Editing a minibinder against bacterial 3-oxoadipate CoA-transferase

Target, 3-oxoadipate CoA-transferase: MIDKQTSDLLEVVSRVNEGDTVAIGGFGGAGSPNMLIDALIKNKNAKNLVIVTNNAGQKEEGIAALLKAGKVRKIICSFPRMKDSWVFEDLYRKGEIELELVPQGNMAERLRASGAGIGAFFTPTGYGTALAEGKETREIDGVNYVLEYPIRVDVALIKAAVADRYGNLTYKKTARNFGPVMAMAAKTTIAEVSEVVEAGQLDPECVVTPGIYVNVFIKV

Starting binder: GKLKPVLQISQVPGDDDDTYMVMIIYIDKDTGDIILGDEGAEEATLDEIADLVLDLLDEDDDDEDVEFVFDAFDDNPEAAEELRELIRRRRR

Computed backbone of the complex, before any changes:
């Protein structure tokens, strides 16, 4: 019988190794897997991480707490500067964390490319700006493009609304954000879920993340 | 070194109105380093973005322009054209 639910929070986050690239879901706090993040902070092997996420956190919770704990060497994000983002700002100004700024749409497509096995793609986003410096460009049908590469993800930490024992996930619309594409991109996907239902209780037409992309989940 | 302003403009997830998420970053032209601005990412209308662009242009005496990264405009060329027109009208 397939059952991807666990209650062993420490075992789950032990799947993150030193130097891993970890995608973390959420947008402005919505859909943030805070229980998994808090547990990850306690994992001694979780260090020198590369974090892929929408923003660099606010105040001293969630992503910001992970940064403050000294676990992260590099963040790949779209909005590093948010209101109350002083943890990231301090680390960055001191040279203690590396930043890769990726426009929001490019981040989604680079993650999708990773999940789809696409080796590279051309996008017009960023062309003619300093963000395209050093990247290959190409004109296609009168439009200028920048060459982008997939973001490879070792582990994804995501939050979903409802799971069944197979790991099929549904999301609340406002909290979906990057969760589905991160699950597709990662070698290992760990989900934090609000509700668990019996097999057959999820409408197949409402499943956004098929269980094949989910290795394990834990109920909040 | 001299700082080059770059505006990142993205559509707000789950929002279908005419507001966008806007963030200013600065690139050190000598080192390529990203220098954080004073303001965090904020929601803005196209009118507010046009005013922001004009403020940035007034601060820049060199021949460089404000650079834009337009996630939101890839699927909405009419909004990009509206922004350019708002900037053009307000510049003189």
């Amino acid at each position: 019988m397939i059952d991807k639910q666990t209650s062993d929070l420490l075992e789950v986050v032990s799947r993150v190794n030193e130097g891993d690239t970890v995608a973390i879901g959420g947008f402005g706090g919505a859909g943030s897997p805070n229980m998994l993040i808090d547990a990850l902070i306690k994992n001694k092997n979780a260090k020198n991480l590369v974090i892929v996420t929408n923003n660099a956190g606010q105040k001293e919770e969630g992503i910001a707490a992970l940064l403050k704990a000294g676990k992260v060497r590099k963040i790949i994000c779209s909005f590093p500067r948010m209101k109350d983002s002083w943890v990231f700002e301090d680390l960055y100004r001191k040279g203690e964390i590396e930043l890769e700024l990726v426009p929001q749409g490019n981040m989604a497509e680079r993650l999708r490319a990773s999940g789809a096995g696409i080796g590279a793609f051309f996008t017009p986003t960023g062309y003619g700006t300093a963000l395209a410096e050093g990247k290959e460009t190409r004109e296609i049908d009168g439009v200028n493009y920048v060459l982008e590469y997939p973001i490879r993800v070792d582990v994804a930490l995501i939050k979903a609304a409802v799971a069944d024992r197979y790991g099929n996930l549904t999301y609340k619309k406002t909290a979906r954000n990057f969760g589905p594409v991160m699950a597709m991109a990662a070698k290992t996907t760990i989900a934090e879920v609000s509700e668990v239902v019996e097999a057959g209780q999820l409408d197949p037409e409402c499943v956004v993340t098929p269980g094949i992309y989910v290795n394990v989940f834990i109920k909040v | 070194g001299k700082l080059k302003p770059v505006l990142q403009i993205s559509q707000v997830p789950g929002d279908d109105d005419d507001t966008y998420m806007v963030m200013i970053i600065y690139i050190d032209k000598d080192t390529g380093d990203i220098i954080l601005g004073d303001e965090g990412a904020e929601e803005a209308t196209l009118d507010e973005i046009a005013d922001l662009v004009l403020d940035l242009l007034d601060e820049d005496d060199d021949d460089e322009d404000v650079e834009f990264v337009f996630d939101a405009f890839d699927d909405n060329p009419e909004a990009a054209e509206e922004l350019r027109e708002l900037i053009r009208r307000r510049r003189r």

All structures and binding effects described here were computed, and none was measured.

1. The first round changed the binder's M to I at position 21, E to D at position 39 and E to S at position 67. Predicted affinity fell, so the starting binder remained the parent sequence, the best design so far and the basis for further edits. I21 kept methionine's contacts with target F27 and F79, and D39 gained a backbone hydrogen bond to target R81. On strand 5, S67 still touched target T129 but lost glutamate's hydrogen bond to the backbone of target A130. Serine was probably too short to reach, though the three edits could not be judged separately.

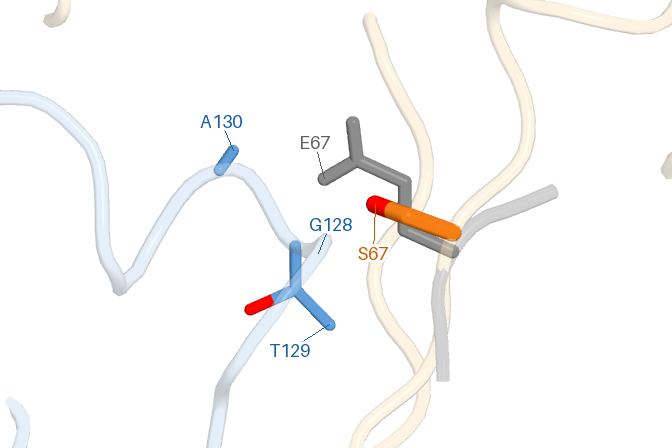
E to S at position 67, with the old side chain gray, the new one orange and target G128, T129 and A130 blue. Here and below, any dashes link polar atoms that lie close in one sampled model; the text goes by what most predictions agree on, which may be fewer bonds.

2. S to P at position 10 was paired with G to K at position 40. Computed binding went down sharply, and both edits were discarded. In the parent sequence, S10 on strand 1 rested against target Q104, while loop residue G40 grazed target R81, M82 and K83. The edited binder could not be placed reliably on the target. Proline lacks a backbone NH and may have disrupted the strand, or the loop may have needed glycine's flexibility.

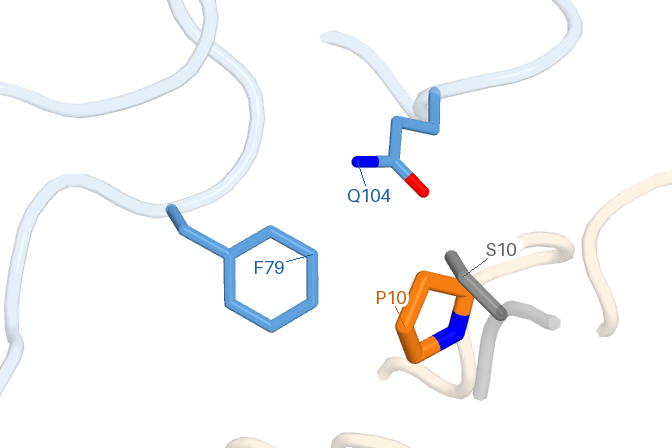
S to P at position 10, beside target F79 and Q104.

3. Next came L to F at position 36 and E to Q at position 67. The pair was predicted to strengthen binding and entered the parent sequence. Loop residue L36 had leaned on target F88, E89 and Y92. F36 kept the aromatic partners and exchanged E89 for target P80, R81 and L99, suggesting that a broad ring filled this largely nonpolar patch better. Q67 preserved glutamate's contacts with target T129 and A130. Nearby, binder I34 lost contact with target L99, and binder G37 lost its backbone hydrogen bond to target R81.

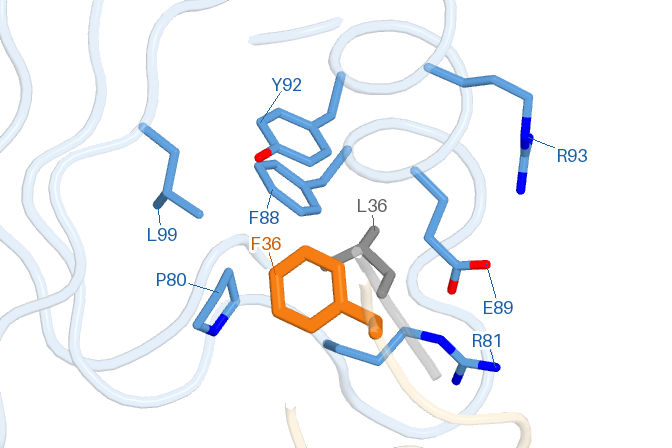
L to F at position 36, among target P80, R81, F88, Y92 and L99.

4. This round combined Q to M at position 8, K to A at position 29 and A to L at position 44. Predicted affinity rose, and all three edits were carried forward. On strand 1, Q8 had touched target P103 and hydrogen-bonded to the backbone of target S78. M8 gave up that bond and settled against target L101, P103 and L131, a hydrophobic surface suited to its flexible, nonpolar side chain. Binder positions 29 and 44 had no lasting target contact before or after. M8 was thus the likeliest contributor, although the others could have acted through the binder's fold.

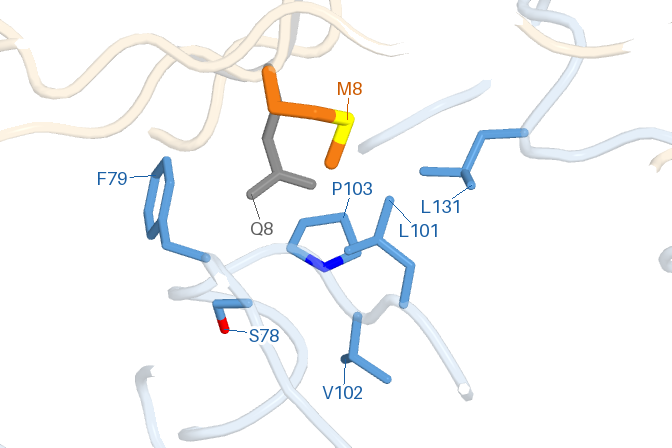
Q to M at position 8, near target S78, L101, P103 and L131.

5. With P to V at position 13 and D to M at position 71, computed binding went down steeply, and the parent sequence stood. V13 kept proline's contact with target F27 and added target T174. Loop residue D71 had hydrogen-bonded to the backbone of target Q104 and G105, whereas M71 lay against target P103 and L131. A carboxylate readily accepts hydrogen bonds from backbone NH groups, and nonpolar contact may have been a poor substitute.

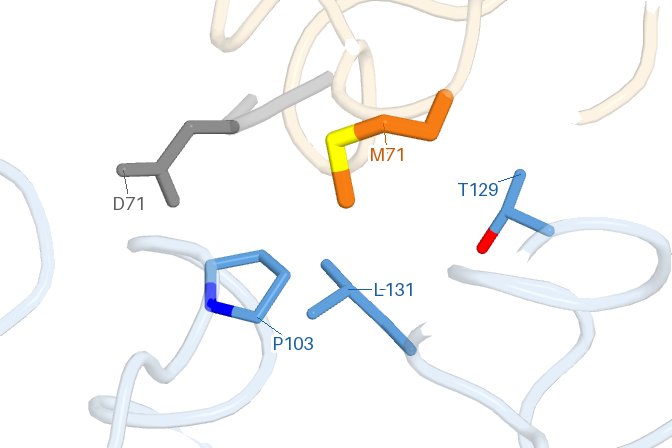
D to M at position 71, with the old binder laid onto the new pose near target P103, T129 and L131.

6. The edits Q to L at position 11 and F to P at position 68 were predicted to weaken binding and were dropped. L11 lost glutamine's faint contact with target Q104, while binder position 68 only brushed target T129 with either side chain. These small differences explained little. Proline may have distorted strand 5 between the binder's contact residues Q67 and V69.

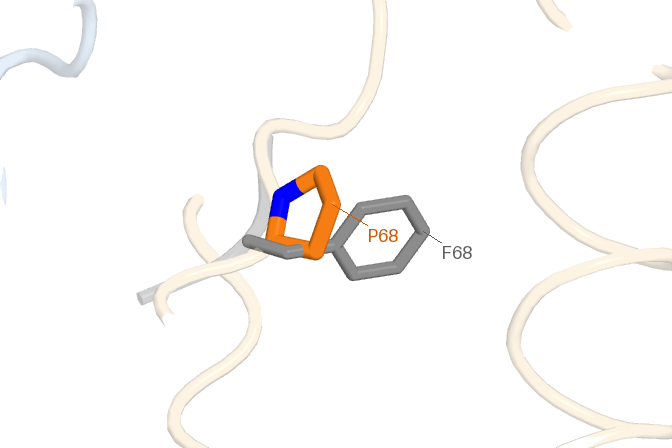
F to P at position 68, with no target residue close enough to draw.

7. G to Q at position 40 came with V to I at position 69. Predicted affinity fell, and neither edit was kept. Q40 made firmer contact with target K83 than glycine had, and I69 met the same target residues as valine: P103, G126, T129 and L131. The contacts offered no clear cause, though isoleucine's extra carbon could have crowded a snug site, or losing glycine could have strained the loop.

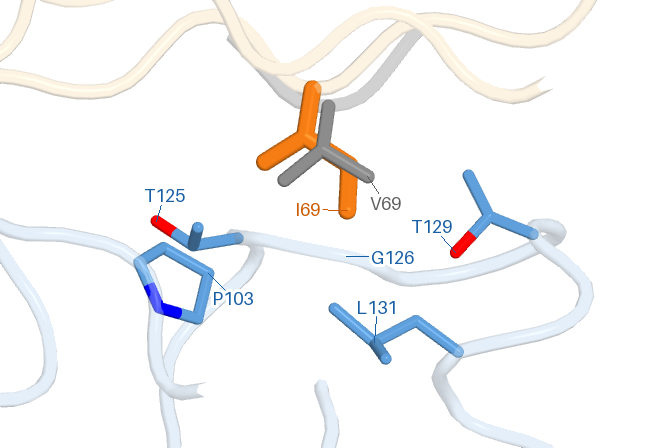
V to I at position 69, among target P103, T125, G126, T129 and L131.

8. The next edits were P to F at position 13, V to G at position 22 and D to M at position 71. Together they were predicted to weaken binding greatly, leaving the parent sequence unchanged. F13 touched target F27 as proline had, and G22 lost valine's marginal contact with target F79. M71 lay against target S78, F79, P103 and Q104, again without aspartate's hydrogen bonds. A second large drop with M71 pointed to those bonds, although glycine could also have loosened strand 2.

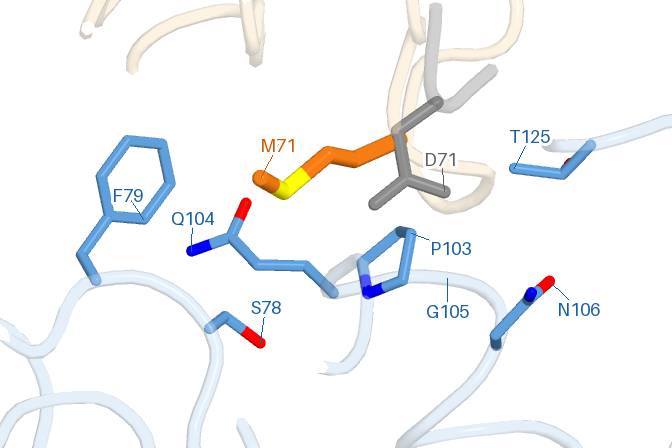
D to M at position 71, near target S78, F79, P103, Q104 and G105.

9. F to L at position 36 and Q to E at position 67 restored two starting residues. Computed binding went down, so F36 and Q67 stayed. L36 returned to target F88, E89 and Y92, giving up the ring's contacts with target P80, R81 and L99. E67 made the same contacts as glutamine. This mirrored round 3 and again suggested a benefit from the ring, but the accompanying change of charge at position 67 could also have mattered.

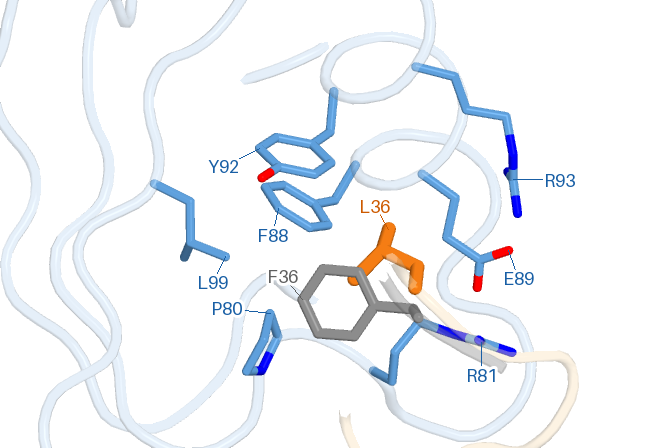
F to L at position 36, among target P80, R81, F88, E89, Y92 and L99.

10. After K to Y at position 4 and V to L at position 22, predicted affinity fell, and the edits were set aside. K4 had only skimmed target A130, as V22 had target F79, and neither replacement held a stable contact. Binder I27 also parted from target L131, and binder F73 from target G105. The effect may have been indirect, since the edited strand positions had so little contact to lose.

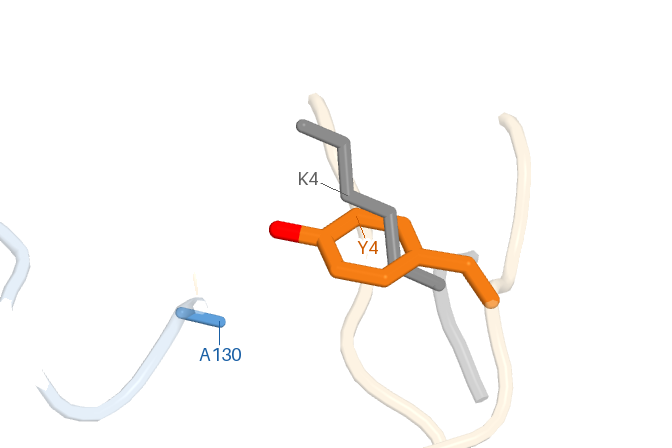
K to Y at position 4, beside target A130.

11. This round joined P to F at position 13 with E to R at position 39. Computed binding went up, and both loop edits passed into the parent sequence. F13 traded proline's contact with target F27 for light contact with target Q104 and T174, while R39, like glutamate, only grazed target R81. Binder A72 gained a backbone hydrogen bond to target T125, as binder D71 lost its bond to target Q104. These contacts did not clearly explain the gain, which may have reflected a change in loop shape or overall charge.

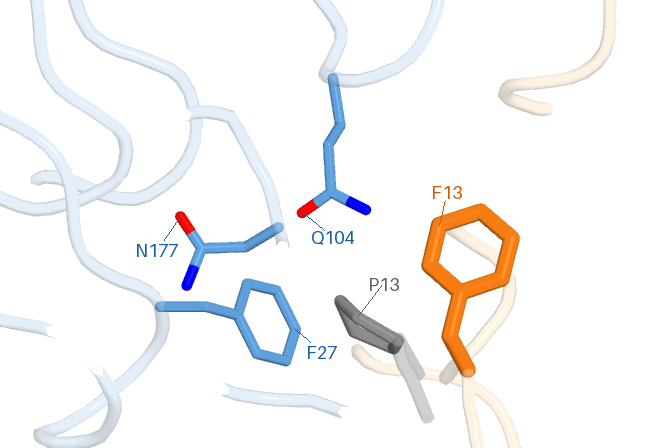
P to F at position 13, near target F27, Q104 and N177.

12. M to Q at position 8 and F to R at position 36 were predicted to weaken binding severely, and both were rejected. M8 had covered target L101, P103 and L131, and F36 the patch around target F88, Y92 and L99. No dependable model of the new complex emerged. Putting polar or charged groups against both hydrophobic surfaces was a plausible cause. Because earlier designs had docked with Q8, suspicion fell more on arginine.

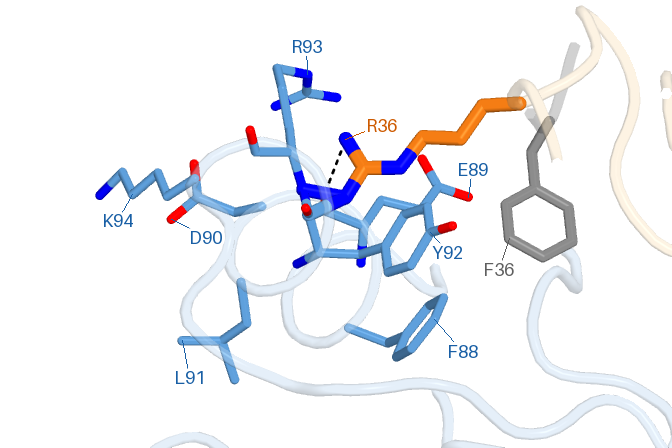
F to R at position 36, near target F88, E89, Y92 and R93.

13. I to V at position 34 was tried with G to V at position 37. Predicted affinity fell a long way, and the parent sequence was retained. I34 on strand 3 had touched target L101 and made a backbone hydrogen bond to target Y92, while G37 had by now regained its backbone bond to target R81. The variant's placement was too uncertain to assign contacts. Branched valine may have prevented a loop conformation open to glycine, and shortening residue 34 may have added to the cost.

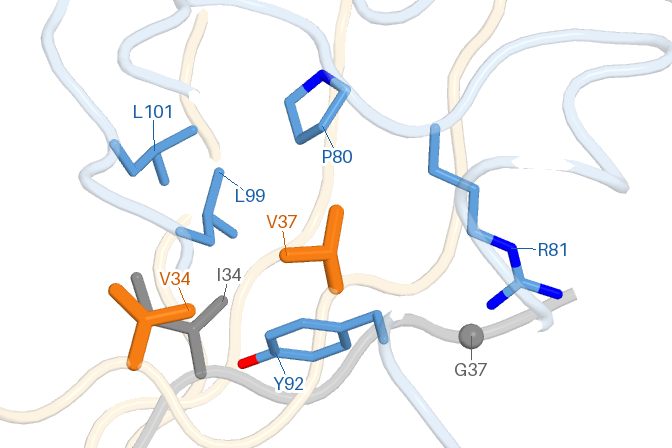
I to V at position 34 and G to V at position 37, with target P80, R81, Y92, L99 and L101.

14. K to R at position 4 and Q to E at position 67 left computed binding about level, and neither was adopted. R4 pressed closer to target A130 than lysine had and formed a salt bridge with target E133. Q67 had by then hydrogen-bonded to the backbones of target G128 and A130, and E67 kept only the bond to A130. Gains and losses may have cancelled, or both may have been minor.

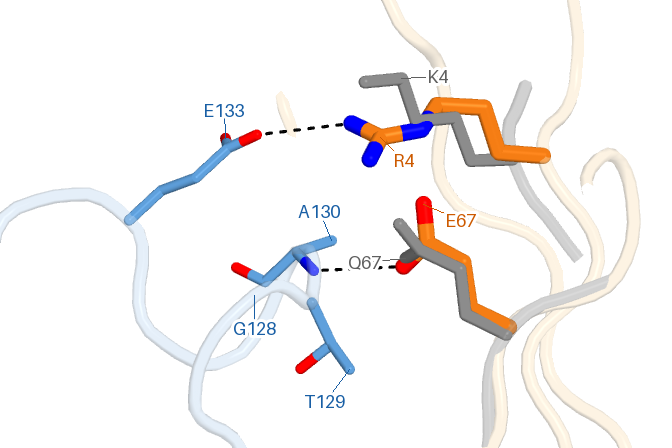
Q to E at position 67 and K to R at position 4, with target G128, T129, A130 and E133.

15. The following round made S to L at position 10 and F to H at position 68. Computed binding went down markedly, so the parent sequence held. L10 added target F27 to serine's partners, target F79 and Q104, and H68 sat more firmly on target T129 than phenylalanine had. However, the binder shifted, and its M8, M23 and F36 lost contact with target L131, L101 and L99, respectively. Binder D75 also came near the like-charged target E109. Leucine's bulk may have displaced the binder, gaining local contact at the expense of the wider fit.

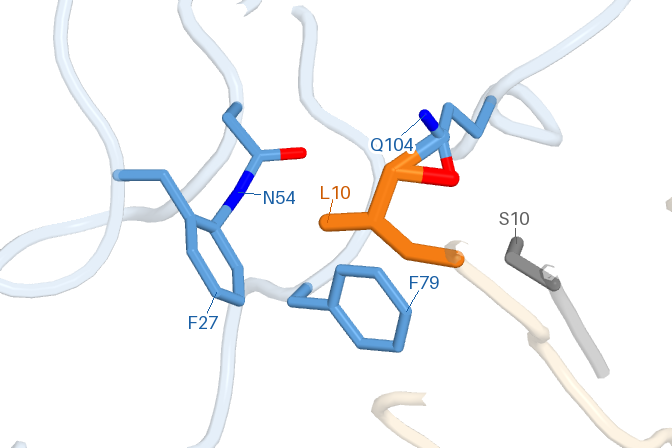
S to L at position 10, among target F27, N54, F79 and Q104.

16. V to A at position 12, F to P at position 13 and F to Y at position 73 were made together. Predicted affinity hardly moved, and the parent sequence stayed. Binder position 12 had no lasting target contact either way, P13 recovered its contact with target F27, and Y73 lay on target G105 and E109 just as phenylalanine had. These loop changes seemed tolerated, which cast doubt on F13 as the sole source of the gain in round 11.

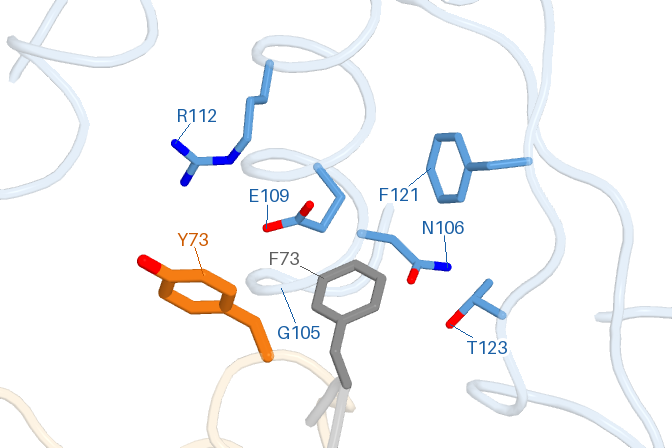
F to Y at position 73, near target G105, N106, E109 and R112.

17. G to E at position 37 and R to D at position 39 were predicted to weaken binding substantially, and neither went forward. E37 lost glycine's backbone hydrogen bond to target R81. R39 had only brushed that arginine, and D39 made similarly faint contact with target R81, M82 and K83. As in round 13, replacing G37 accompanied a large drop, suggesting that this loop needed glycine's conformational freedom. Acidic residues on both sides of binder D38 could also have disturbed it.

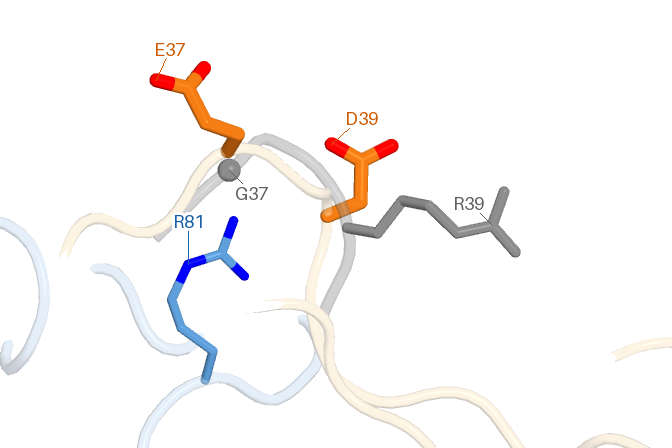
R to D at position 39 and G to E at position 37, beside target R81.

18. With V to L at position 6, D to E at position 38 and A to G at position 72, computed binding was essentially unchanged, and the parent sequence was kept. V6 had grazed target A130, and L6 lightly touched target T129 and L131 as well. E38 preserved the bond to target R81, as was reasonable for a bond made through the binder's backbone. G72 lost alanine's backbone bond to target T125, which therefore appeared dispensable in this combination.

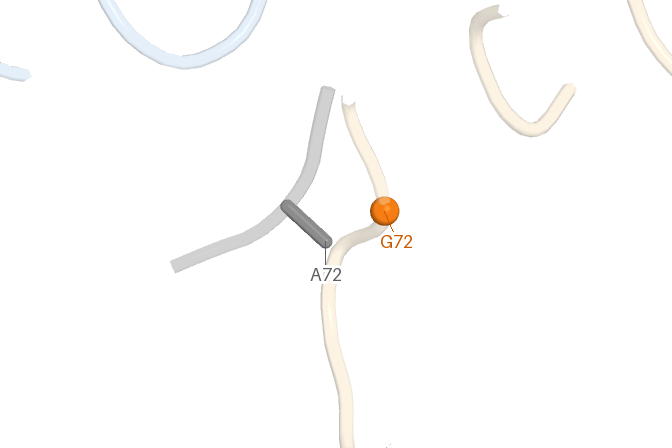
A to G at position 72, with no target residue close enough to draw.

The best design overall came from round 11, with predicted affinity far above that of the starting binder and a confidently modelled interface. It differed from the start in carrying M8, F13, A29, F36, R39, L44 and Q67.

Final binder: GKLKPVLMISQVFGDDDDTYMVMIIYIDADTGDIIFGDRGAEELTLDEIADLVLDLLDEDDDDEDVQFVFDAFDDNPEAAEELRELIRRRRR

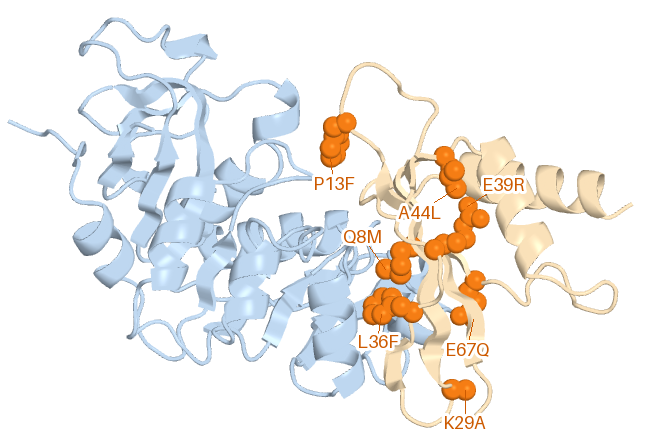
The whole final complex, with the target pale blue, the binder pale orange and side chains that differ from the start as orange spheres.

The predictions favored a hydrophobic binder face with two main features: methionine at position 8 against target L101, P103 and L131, and an aromatic ring at position 36 among target P80, R81, F88, Y92 and L99. Binder M21, M23, I25, I27, I34 and V69 supplied the surrounding nonpolar contact. At the margins, they favored hydrogen bonds to the target's backbone, from a long polar side chain at position 67 near target G128 and A130, and from aspartate at position 71 near target G105. They also favored a small residue at position 10 and glycine at position 37, in the loop whose backbone held target R81.

Since every round combined edits, these preferences remained inferences. The changes to avoid, as far as the predictions went, were proline in the interface strands, bulk at position 10, replacement of the loop glycines at positions 37 and 40, methionine at position 71, and polar or charged side chains at positions 8 and 36.